Antibody mutations at a mixed-charge site on Hfq

How does an antibody grip a surface where opposite charges sit side by side? This site on the RNA chaperone Hfq from Desulfomonile tiedjei intersperses acidic and basic side chains with proline, glycine and alanine. A charge that suits one neighbor may repel the next, while a nonpolar group may cover a polar atom that needs a partner.

The target sequence is: MPKTHFNIQDQFLNQVRKARIEVEVLLLSGDSIKGYVRSFDSFCIIIEDHDDIKLVYKHALSLIRAAEPGAKIPGLV

The starting antibody Fv is: VH: QVQLVQSGAEVKKPGASVKVSCKASGYTFTAYYIHWVRQAPGQGLEWIGKIRPENGKAHFNQKFEDRATLTVDRSTSTVYMELSSLRSEDTAVYYCAKLPSGDLDYWGQGTTVTVSS VL: DIQMTQSPSSLSASVGDRVTITCRTSGNDDDVVAWYQQKPGKAPKLLIYNTKYLADAVPSRFSGSGSGTDYTLTISSLQPEDFATYYCQHRDPSSYTFGGGTKVEIK

Folding the sequences together gives this model.
Amino acid sequence: MPKTHFNIQDQFLNQVRKARIEVEVLLLSGDSIKGYVRSFDSFCIIIEDHDDIKLVYKHALSLIRAAEPGAKIPGLV
Amino acid sequence: QVQLVQSGAEVKKPGASVKVSCKASGYTFTAYYIHWVRQAPGQGLEWIGKIRPENGKAHFNQKFEDRATLTVDRSTSTVYMELSSLRSEDTAVYYCAKLPSGDLDYWGQGTTVTVSS
Amino acid sequence: DIQMTQSPSSLSASVGDRVTITCRTSGNDDDVVAWYQQKPGKAPKLLIYNTKYLADAVPSRFSGSGSGTDYTLTISSLQPEDFATYYCQHRDPSSYTFGGGTKVEIK
Repeated sequence: MPKTHFNIQDQFLNQVRKARIEVEVLLLSGDSIKGYVRSFDSFCIIIEDHDDIKLVYKHALSLIRAAEPGAKIPGLV
Repeated sequence: QVQLVQSGAEVKKPGASVKVSCKASGYTFTAYYIHWVRQAPGQGLEWIGKIRPENGKAHFNQKFEDRATLTVDRSTSTVYMELSSLRSEDTAVYYCAKLPSGDLDYWGQGTTVTVSS
Repeated sequence: DIQMTQSPSSLSASVGDRVTITCRTSGNDDDVVAWYQQKPGKAPKLLIYNTKYLADAVPSRFSGSGSGTDYTLTISSLQPEDFATYYCQHRDPSSYTFGGGTKVEIK
């Protein structure tokens, strides 16, 4: 059987991607980026804000949060 | 209480422009997009565009990209929608709306714009 | 831009009827759809967000479902206050397209 394990990062990123929830990505530099998660892998996240597409390296970020206060992320408890 | 209060009705001639205001209160104004939606008499809802008040960046339905402008005055928590080169088919009720991801949206009371010769 | 094809455009029903309204998107899988109710002279009111979640204070007789390109709004037992026009909406970051609407009338 293939080994499948819970990955909190993947779960969070998939839920905001599917629900089209805009996120704010806080970088270790102190800068922040807003946009929508288009795709991701183990190392990187593609953040899209309309025509603006950024490749964000996971090791360069501090946190990811919903950009709108109180946004409801379906599927998270 | 979240409130969106729009400016009053407008009567315009073809070729003119109209500017409708939407004053927001009761929430963190800069944290949410404001959307504009219109409804012609007897017709359905049509999305015009949205603006993020924090940075003034706006995005539009392609149909309106050439004629619509969205601006913001953060000091008064007010968004403005301007539509230029008006035609009779632009006659509609224009709504501003706060459409967050989740539980509730909030709509302005609507502004009737009549375009007639 | 995504197109939303809503059907039927109108229907007649009696209090207590089960009503189903459909919306088909021109897009791909995993669209995010909202449903609205609008009464004459009033702004639209959100009923369903993210395809299936009830908005606050919306009665449980309303439900949403769908996946891929096909989405439905269901009213399990129509009440007198439910006679209104209903709209689906695609909620994509670059396109907030509405369906053409479904007028639910008393029979």

All structures and binding effects described here are computed, not measured. Numbering runs sequentially along each chain, and antibody residues are marked heavy or light. Each round is compared with the parent, the best design so far, and its mutations are dropped unless it becomes the new parent.

Round 1. Heavy p.Arg52Lys + heavy p.Pro100Trp changes a CDR-H2 arginine salt-bridged to Hfq Glu22 and a CDR-H3 proline that grazes Hfq Glu68. The pair is predicted to weaken binding. Heavy Lys52 keeps the bridge and, like arginine, lies near the positive Hfq Lys34. The tryptophan adds bulk without finding more contact, though either mutation could be responsible.

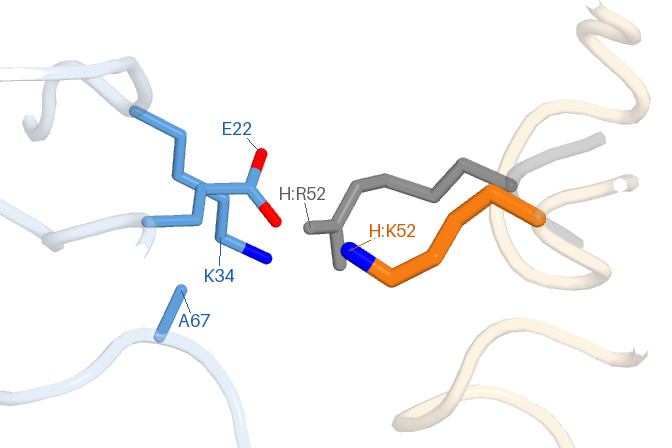
Heavy p.Arg52Lys near Hfq Glu22, Lys34 and Ala67, with the old side chain gray, the new one orange and target residues blue. Each close-up shows one of several predicted models, with close polar atoms joined by dashes; the text goes by what most predictions agree on, which may be fewer bonds.

Round 2. Heavy p.Tyr33Arg + light p.Pro93Ser replaces a CDR-H1 tyrosine at the edge of Hfq Glu22, Asp49 and their neighbors, and a CDR-L3 proline resting on Hfq Arg20 and Tyr36. This variant is less likely to bind, by the model. Heavy Arg33 forms salt bridges with both acids and hydrogen-bonds to Hfq Tyr36, but light Ser93 loses the proline's packing, which may outweigh those gains.

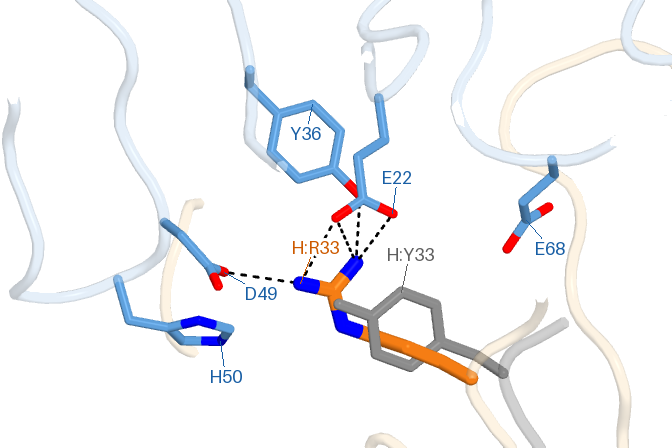
Heavy p.Tyr33Arg with Hfq Glu22, Tyr36, Asp49, His50 and Glu68.

Round 3. Heavy p.Asp103Leu + light p.Tyr53Asp removes a CDR-H3 salt bridge to Hfq Lys72 and a CDR-L2 ring lying against Hfq Pro74. The combination is predicted to be neutral. Heavy Leu103 settles on Hfq Gly70, and light Asp53 only brushes the proline. Light Asp56 takes over the pairing with Hfq Lys72, perhaps offsetting the losses.

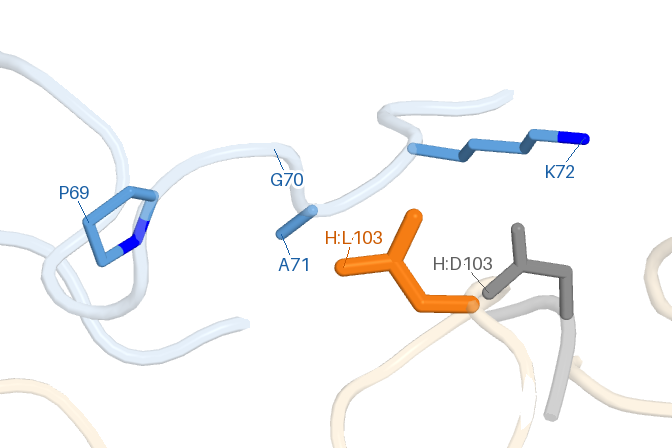
Heavy p.Asp103Leu with Hfq Pro69, Gly70, Ala71 and Lys72.

Round 4. In CDR-L1, light p.Asp31Tyr + light p.Val32Pro alters an aspartate that skims Hfq Arg20 and a valine packed against Hfq Ala19 and Arg20. Predicted binding is about the same. The proline preserves the valine's contacts and the tyrosine leans on Hfq Arg20, but backbone hydrogen bonds from heavy Ser101 and light Pro93 disappear, possibly canceling the added packing.

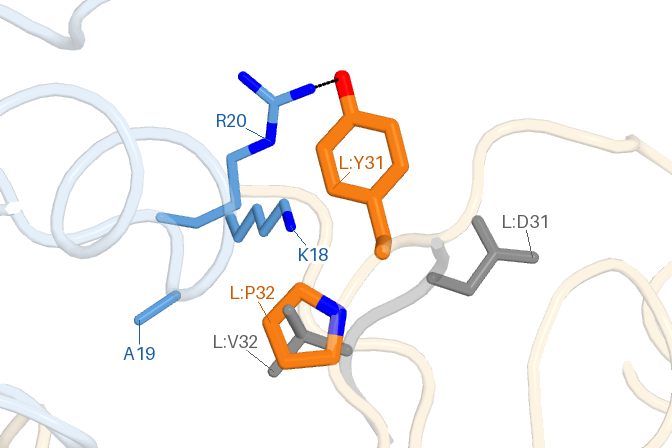
Light p.Asp31Tyr + light p.Val32Pro with Hfq Lys18, Ala19 and Arg20.

Round 5. Heavy p.Tyr32Asp replaces a CDR-H1 ring that packs against Hfq Glu68 and Pro69 and hydrogen-bonds to that proline's backbone. The mutation is expected to hurt. Those contacts vanish, heavy Ala31 leaves Hfq Pro69, and the new carboxylate sits near Hfq Glu22. Lost packing and charge repulsion probably both contribute.

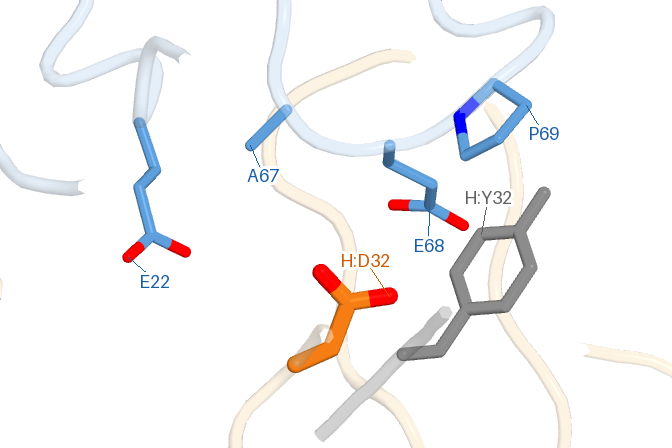
Heavy p.Tyr32Asp with Hfq Glu22, Ala67, Glu68 and Pro69.

Round 6. Heavy p.Tyr33Ser + heavy p.Ser101Gly shrinks the lightly engaged tyrosine and a CDR-H3 serine whose backbone hydrogen-bonds to Hfq Glu68 and Lys72. The result is far inferior by the score. The model cannot place the antibody with confidence, so no new contacts can be read. A cavity or a more flexible loop is a plausible but untested cause.

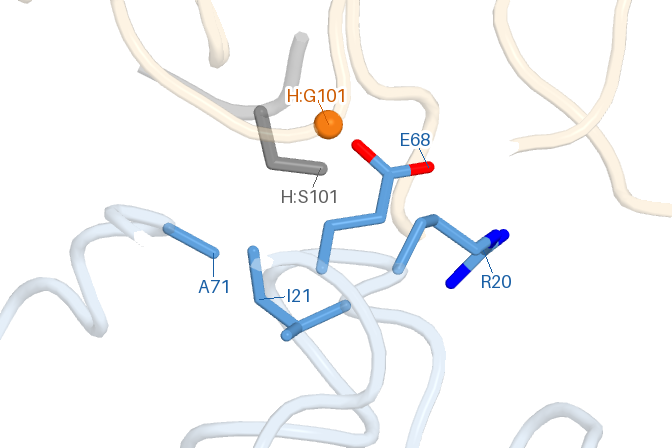
Heavy p.Ser101Gly with Hfq Arg20, Ile21, Glu68 and Ala71.

Round 7. Heavy p.Lys57Phe + light p.Tyr49Phe changes a CDR-H2 lysine with no stable Hfq contact and a framework tyrosine that just reaches Hfq Lys72. Together they are predicted to be deleterious. Neither phenylalanine engages the target consistently, and so small a change in contacts leaves the decline unexplained.

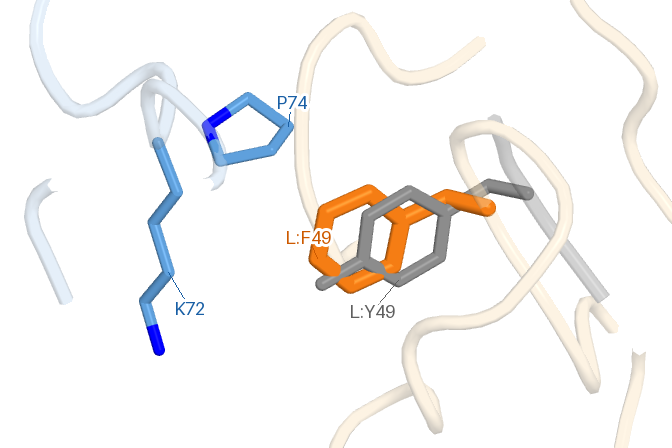
Light p.Tyr49Phe with Hfq Lys72 and Pro74.

Round 8. Light p.Asp30Glu + light p.Ser94Gly involves a CDR-L1 residue whose backbone hydrogen-bonds to Hfq Arg20 and a CDR-L3 serine at the fringe of Hfq His50. The score hardly separates this variant from the parent. Both contacts persist, probably because a main-chain bond can tolerate a longer side chain and the serine contributes little.

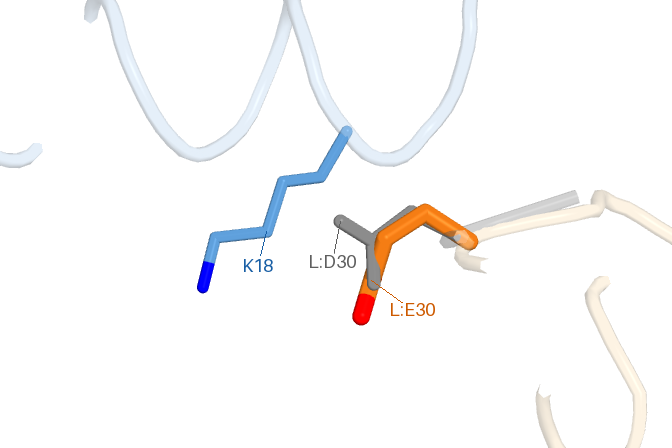
Light p.Asp30Glu with Hfq Lys18.

Round 9. Heavy p.Tyr33Phe takes the hydroxyl off the ring that loosely borders Hfq Glu22, Tyr36, Asp49, His50 and Glu68. It is expected neither to help nor to hurt. Phenylalanine still grazes Hfq Glu22 and Tyr36, suggesting that the hydroxyl does little here.

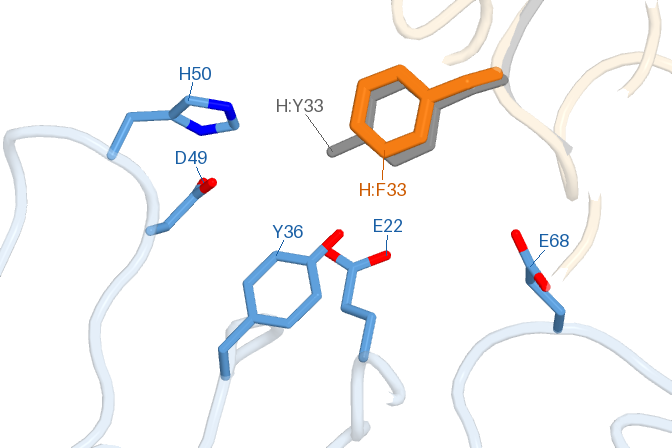
Heavy p.Tyr33Phe with Hfq Glu22, Tyr36, Asp49, His50 and Glu68.

Round 10. Heavy p.Tyr32Asp + light p.Asp30Asn changes both the ring on Hfq Glu68 and Pro69 and the residue bonded through its backbone to Hfq Arg20. The model predicts weaker binding. Heavy Asp32 now lies near the like-charged Hfq Glu68, while light Asn30 loses its bond and merely brushes Hfq Lys18. Contacts gained elsewhere apparently fail to compensate, and round 5 suggests that the heavy mutation suffices for a decline.

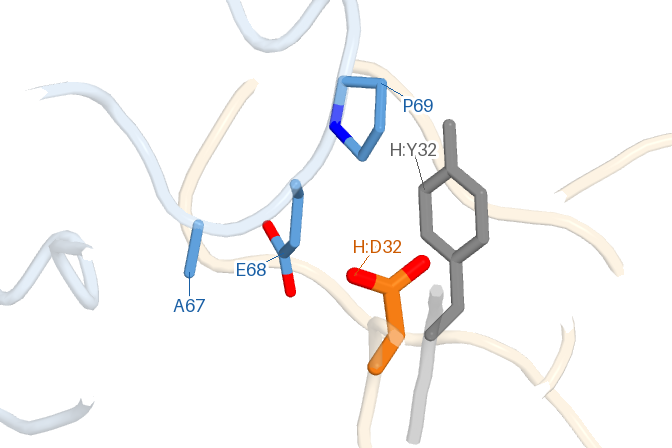
Heavy p.Tyr32Asp with Hfq Ala67, Glu68 and Pro69.

Round 11. Heavy p.Lys57Val + light p.Arg91Tyr replaces the unengaged lysine and a CDR-L3 arginine in slight contact with Hfq Arg20. This design is inferior to the parent by the score. Neither new residue adds contact, and heavy Ser101 loses its backbone bond to Hfq Glu68. As in round 7, positive charge is removed, which might matter at a distance, but the cause is not isolated.

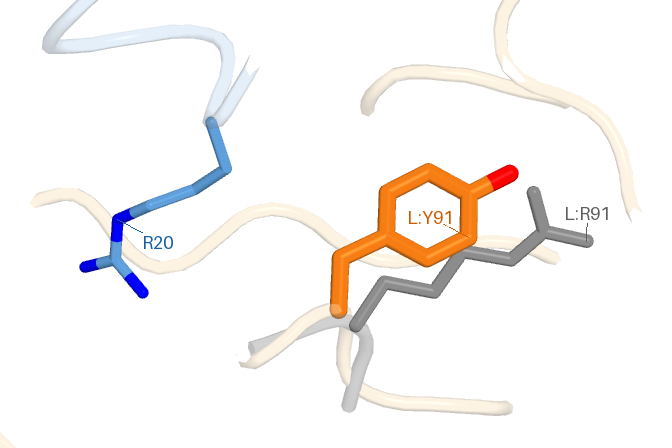
Light p.Arg91Tyr with Hfq Arg20.

Round 12. Heavy p.Tyr32Arg + light p.Ser94Gly puts a positive charge in place of the ring on Hfq Glu68 and Pro69, and trims the serine beside Hfq His50. The variant is much less likely to bind, by the model, and no reliable binding geometry emerges. Since the glycine is tolerated in round 8, suspicion falls on heavy Arg32. With neither charge serving here, the tyrosine's shape and hydrogen bond seem to be what count.

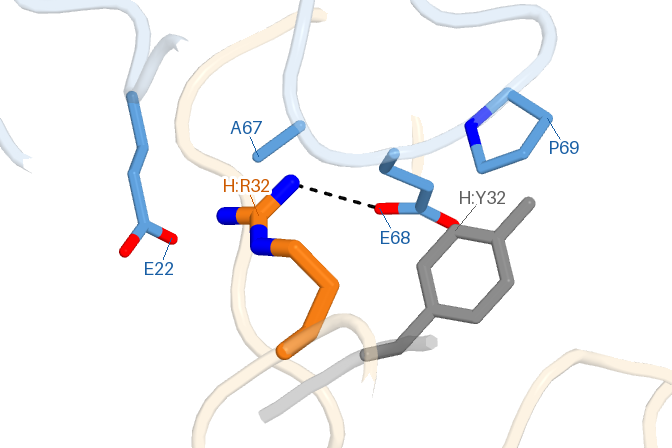
Heavy p.Tyr32Arg with Hfq Glu22, Ala67, Glu68 and Pro69.

Round 13. Heavy p.Ala31Asp + heavy p.Tyr33Arg changes a CDR-H1 alanine touching Hfq Pro69 and the tyrosine bordering Hfq Glu22 and Asp49. The pair is predicted to strengthen binding and becomes the parent. Heavy Asp31 keeps the proline contact, while heavy Arg33 forms salt bridges with both acids and a backbone hydrogen bond to Hfq Glu68. Charge complementarity is a likely reason. However, round 2 also has this arginine, so retaining light Pro93 or adding heavy Asp31 may be decisive.

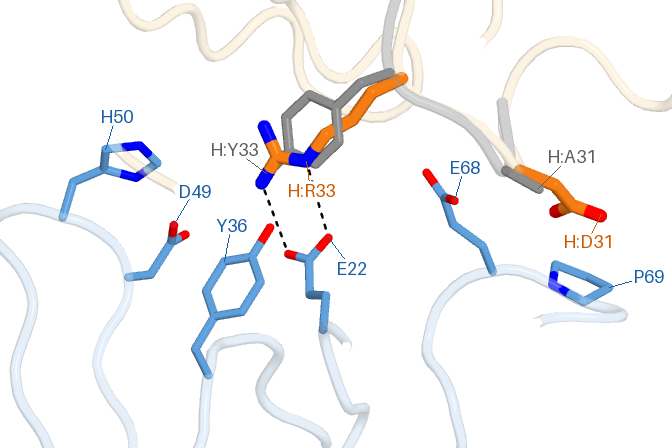
Heavy p.Ala31Asp + heavy p.Tyr33Arg with Hfq Glu22, Tyr36, Asp49, His50, Glu68 and Pro69.

Round 14. In CDR-H2, heavy p.Lys50Leu + heavy p.His59Asn replaces a lysine that skirts Hfq Tyr36 and His50, and a histidine that packs against and hydrogen-bonds to Hfq His50. The effect is predicted to be strongly deleterious. The leucine makes no lasting contact, and the asparagine keeps only the packing. Heavy Arg33 also loses its salt bridges, suggesting that one or both original residues support the neighboring charge network.

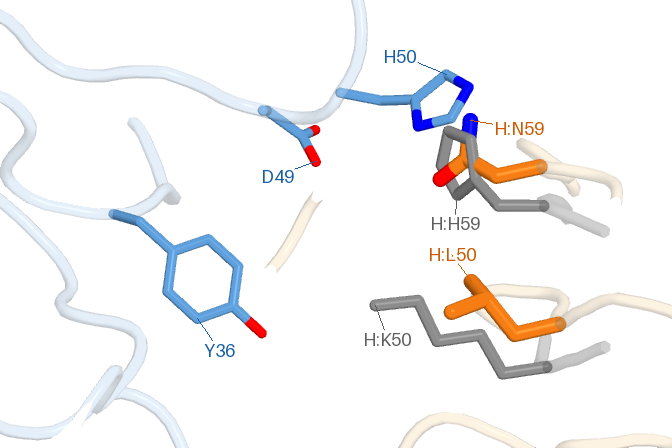
Heavy p.Lys50Leu + heavy p.His59Asn with Hfq Tyr36, Asp49 and His50.

Round 15. Heavy p.His59Lys changes only that histidine, the partner of Hfq His50. It is expected to hurt binding. The lysine forms a salt bridge with Hfq Asp51 instead, and heavy Arg33 trades its bridge to Hfq Asp49 for one to Glu68. A new ion pair seems a poor substitute for a ring that both packs and hydrogen-bonds.

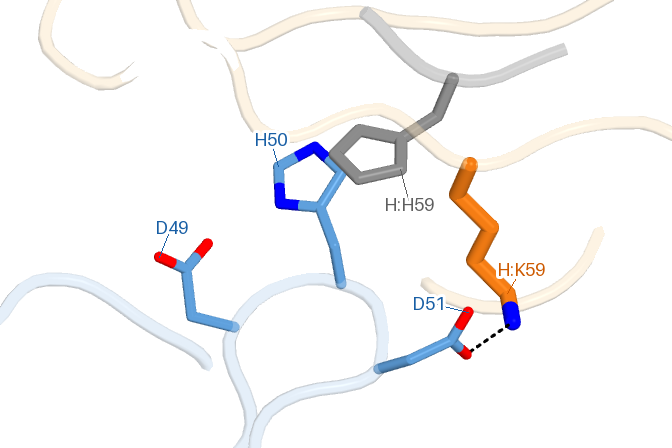
Heavy p.His59Lys with Hfq Asp49, His50 and Asp51.

Round 16. Heavy p.Leu99Ser places a small polar group in CDR-H3, where leucine has no consistent target contact. The mutation is predicted to be beneficial and is carried into the new parent. The serine hydrogen-bonds to Hfq Glu68, heavy Pro100 packs against Hfq Ala71, and heavy Ser101 regains its backbone bond to Hfq Glu68. The hydroxyl probably satisfies the carboxylate while its small size lets the loop settle.

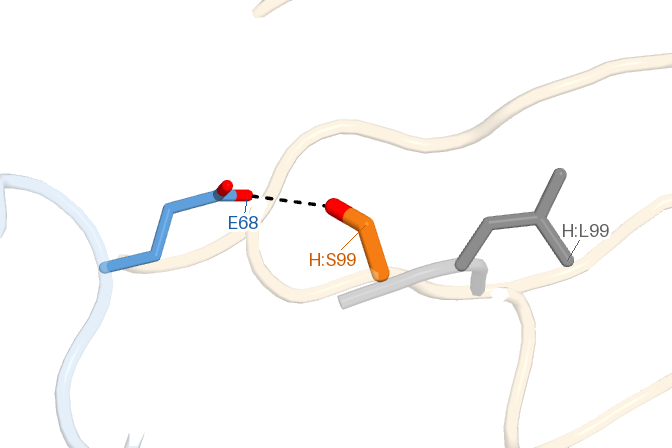
Heavy p.Leu99Ser with Hfq Glu68.

Round 17. Heavy p.Ser99Asp exchanges the hydroxyl bonded to Hfq Glu68 for a carboxylate. This is predicted to weaken binding greatly. The hydrogen bond gives way to a close approach of negative charges, and heavy Arg33 loses its bridge to Hfq Asp49. Repulsion is the likely cause, so polarity alone does not appear sufficient here.

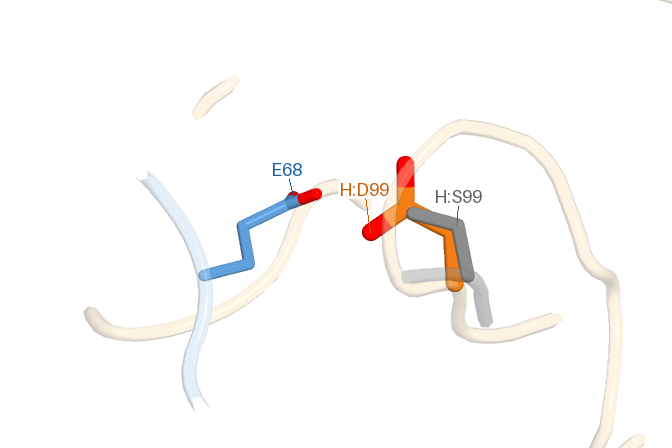
Heavy p.Ser99Asp with Hfq Glu68.

Round 18. Heavy p.Pro100Leu + light p.Thr51Asn changes the proline now resting on Hfq Ala71 and a CDR-L2 threonine without a regular target partner. The variant is superior by the score and becomes the parent. Heavy Leu100 covers both Hfq Gly70 and Ala71, although light Pro93 loses its packing on Hfq Arg20. Light Asn51 remains unengaged. Leucine may fit this small nonpolar patch better than proline or round 1's tryptophan, but it is not tested alone.

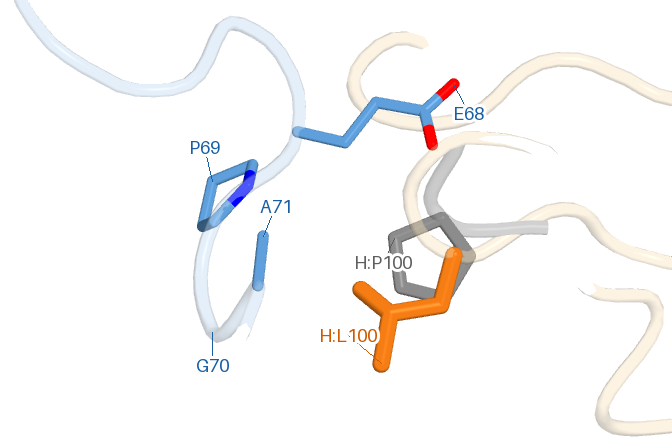
Heavy p.Pro100Leu with Hfq Glu68, Pro69, Gly70 and Ala71.

The best design overall is this last parent, carrying heavy p.Ala31Asp + heavy p.Tyr33Arg + heavy p.Leu99Ser + heavy p.Pro100Leu + light p.Thr51Asn. It is far superior to the starting antibody by the score, and its interface is modelled with confidence.

Its sequence is: VH: QVQLVQSGAEVKKPGASVKVSCKASGYTFTDYRIHWVRQAPGQGLEWIGKIRPENGKAHFNQKFEDRATLTVDRSTSTVYMELSSLRSEDTAVYYCAKSLSGDLDYWGQGTTVTVSS VL: DIQMTQSPSSLSASVGDRVTITCRTSGNDDDVVAWYQQKPGKAPKLLIYNNKYLADAVPSRFSGSGSGTDYTLTISSLQPEDFATYYCQHRDPSSYTFGGGTKVEIK

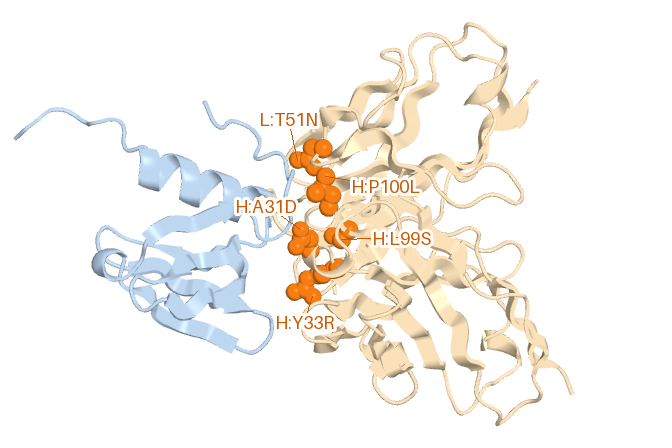
The final complex, with Hfq pale blue, the antibody pale orange and side chains that differ from the start shown as orange spheres.

At this site, the predictions favor positive charge facing Hfq Glu22 and Asp49. In the final model, heavy Arg33 pairs with the glutamate and heavy Arg52 with both acids, while heavy Glu54 meets the nearby Hfq Lys34. Around Hfq Glu68 and Pro69, they favor tyrosine at heavy 32 and a small, uncharged hydrogen-bond donor at heavy 99. Hfq His50 is best served by heavy His59, with heavy Lys50 alongside.

The favored design also supplies nonpolar packing: heavy Leu100 on Hfq Gly70 and Ala71, light Val32 on Hfq Ala19 and Arg20, and light Pro93 on Hfq Tyr36. The predictions argue against acids at heavy 32 or 99, arginine at heavy 32, shrinking heavy 33 and 101 together, and giving up well-fitted rings for the sake of a new salt bridge.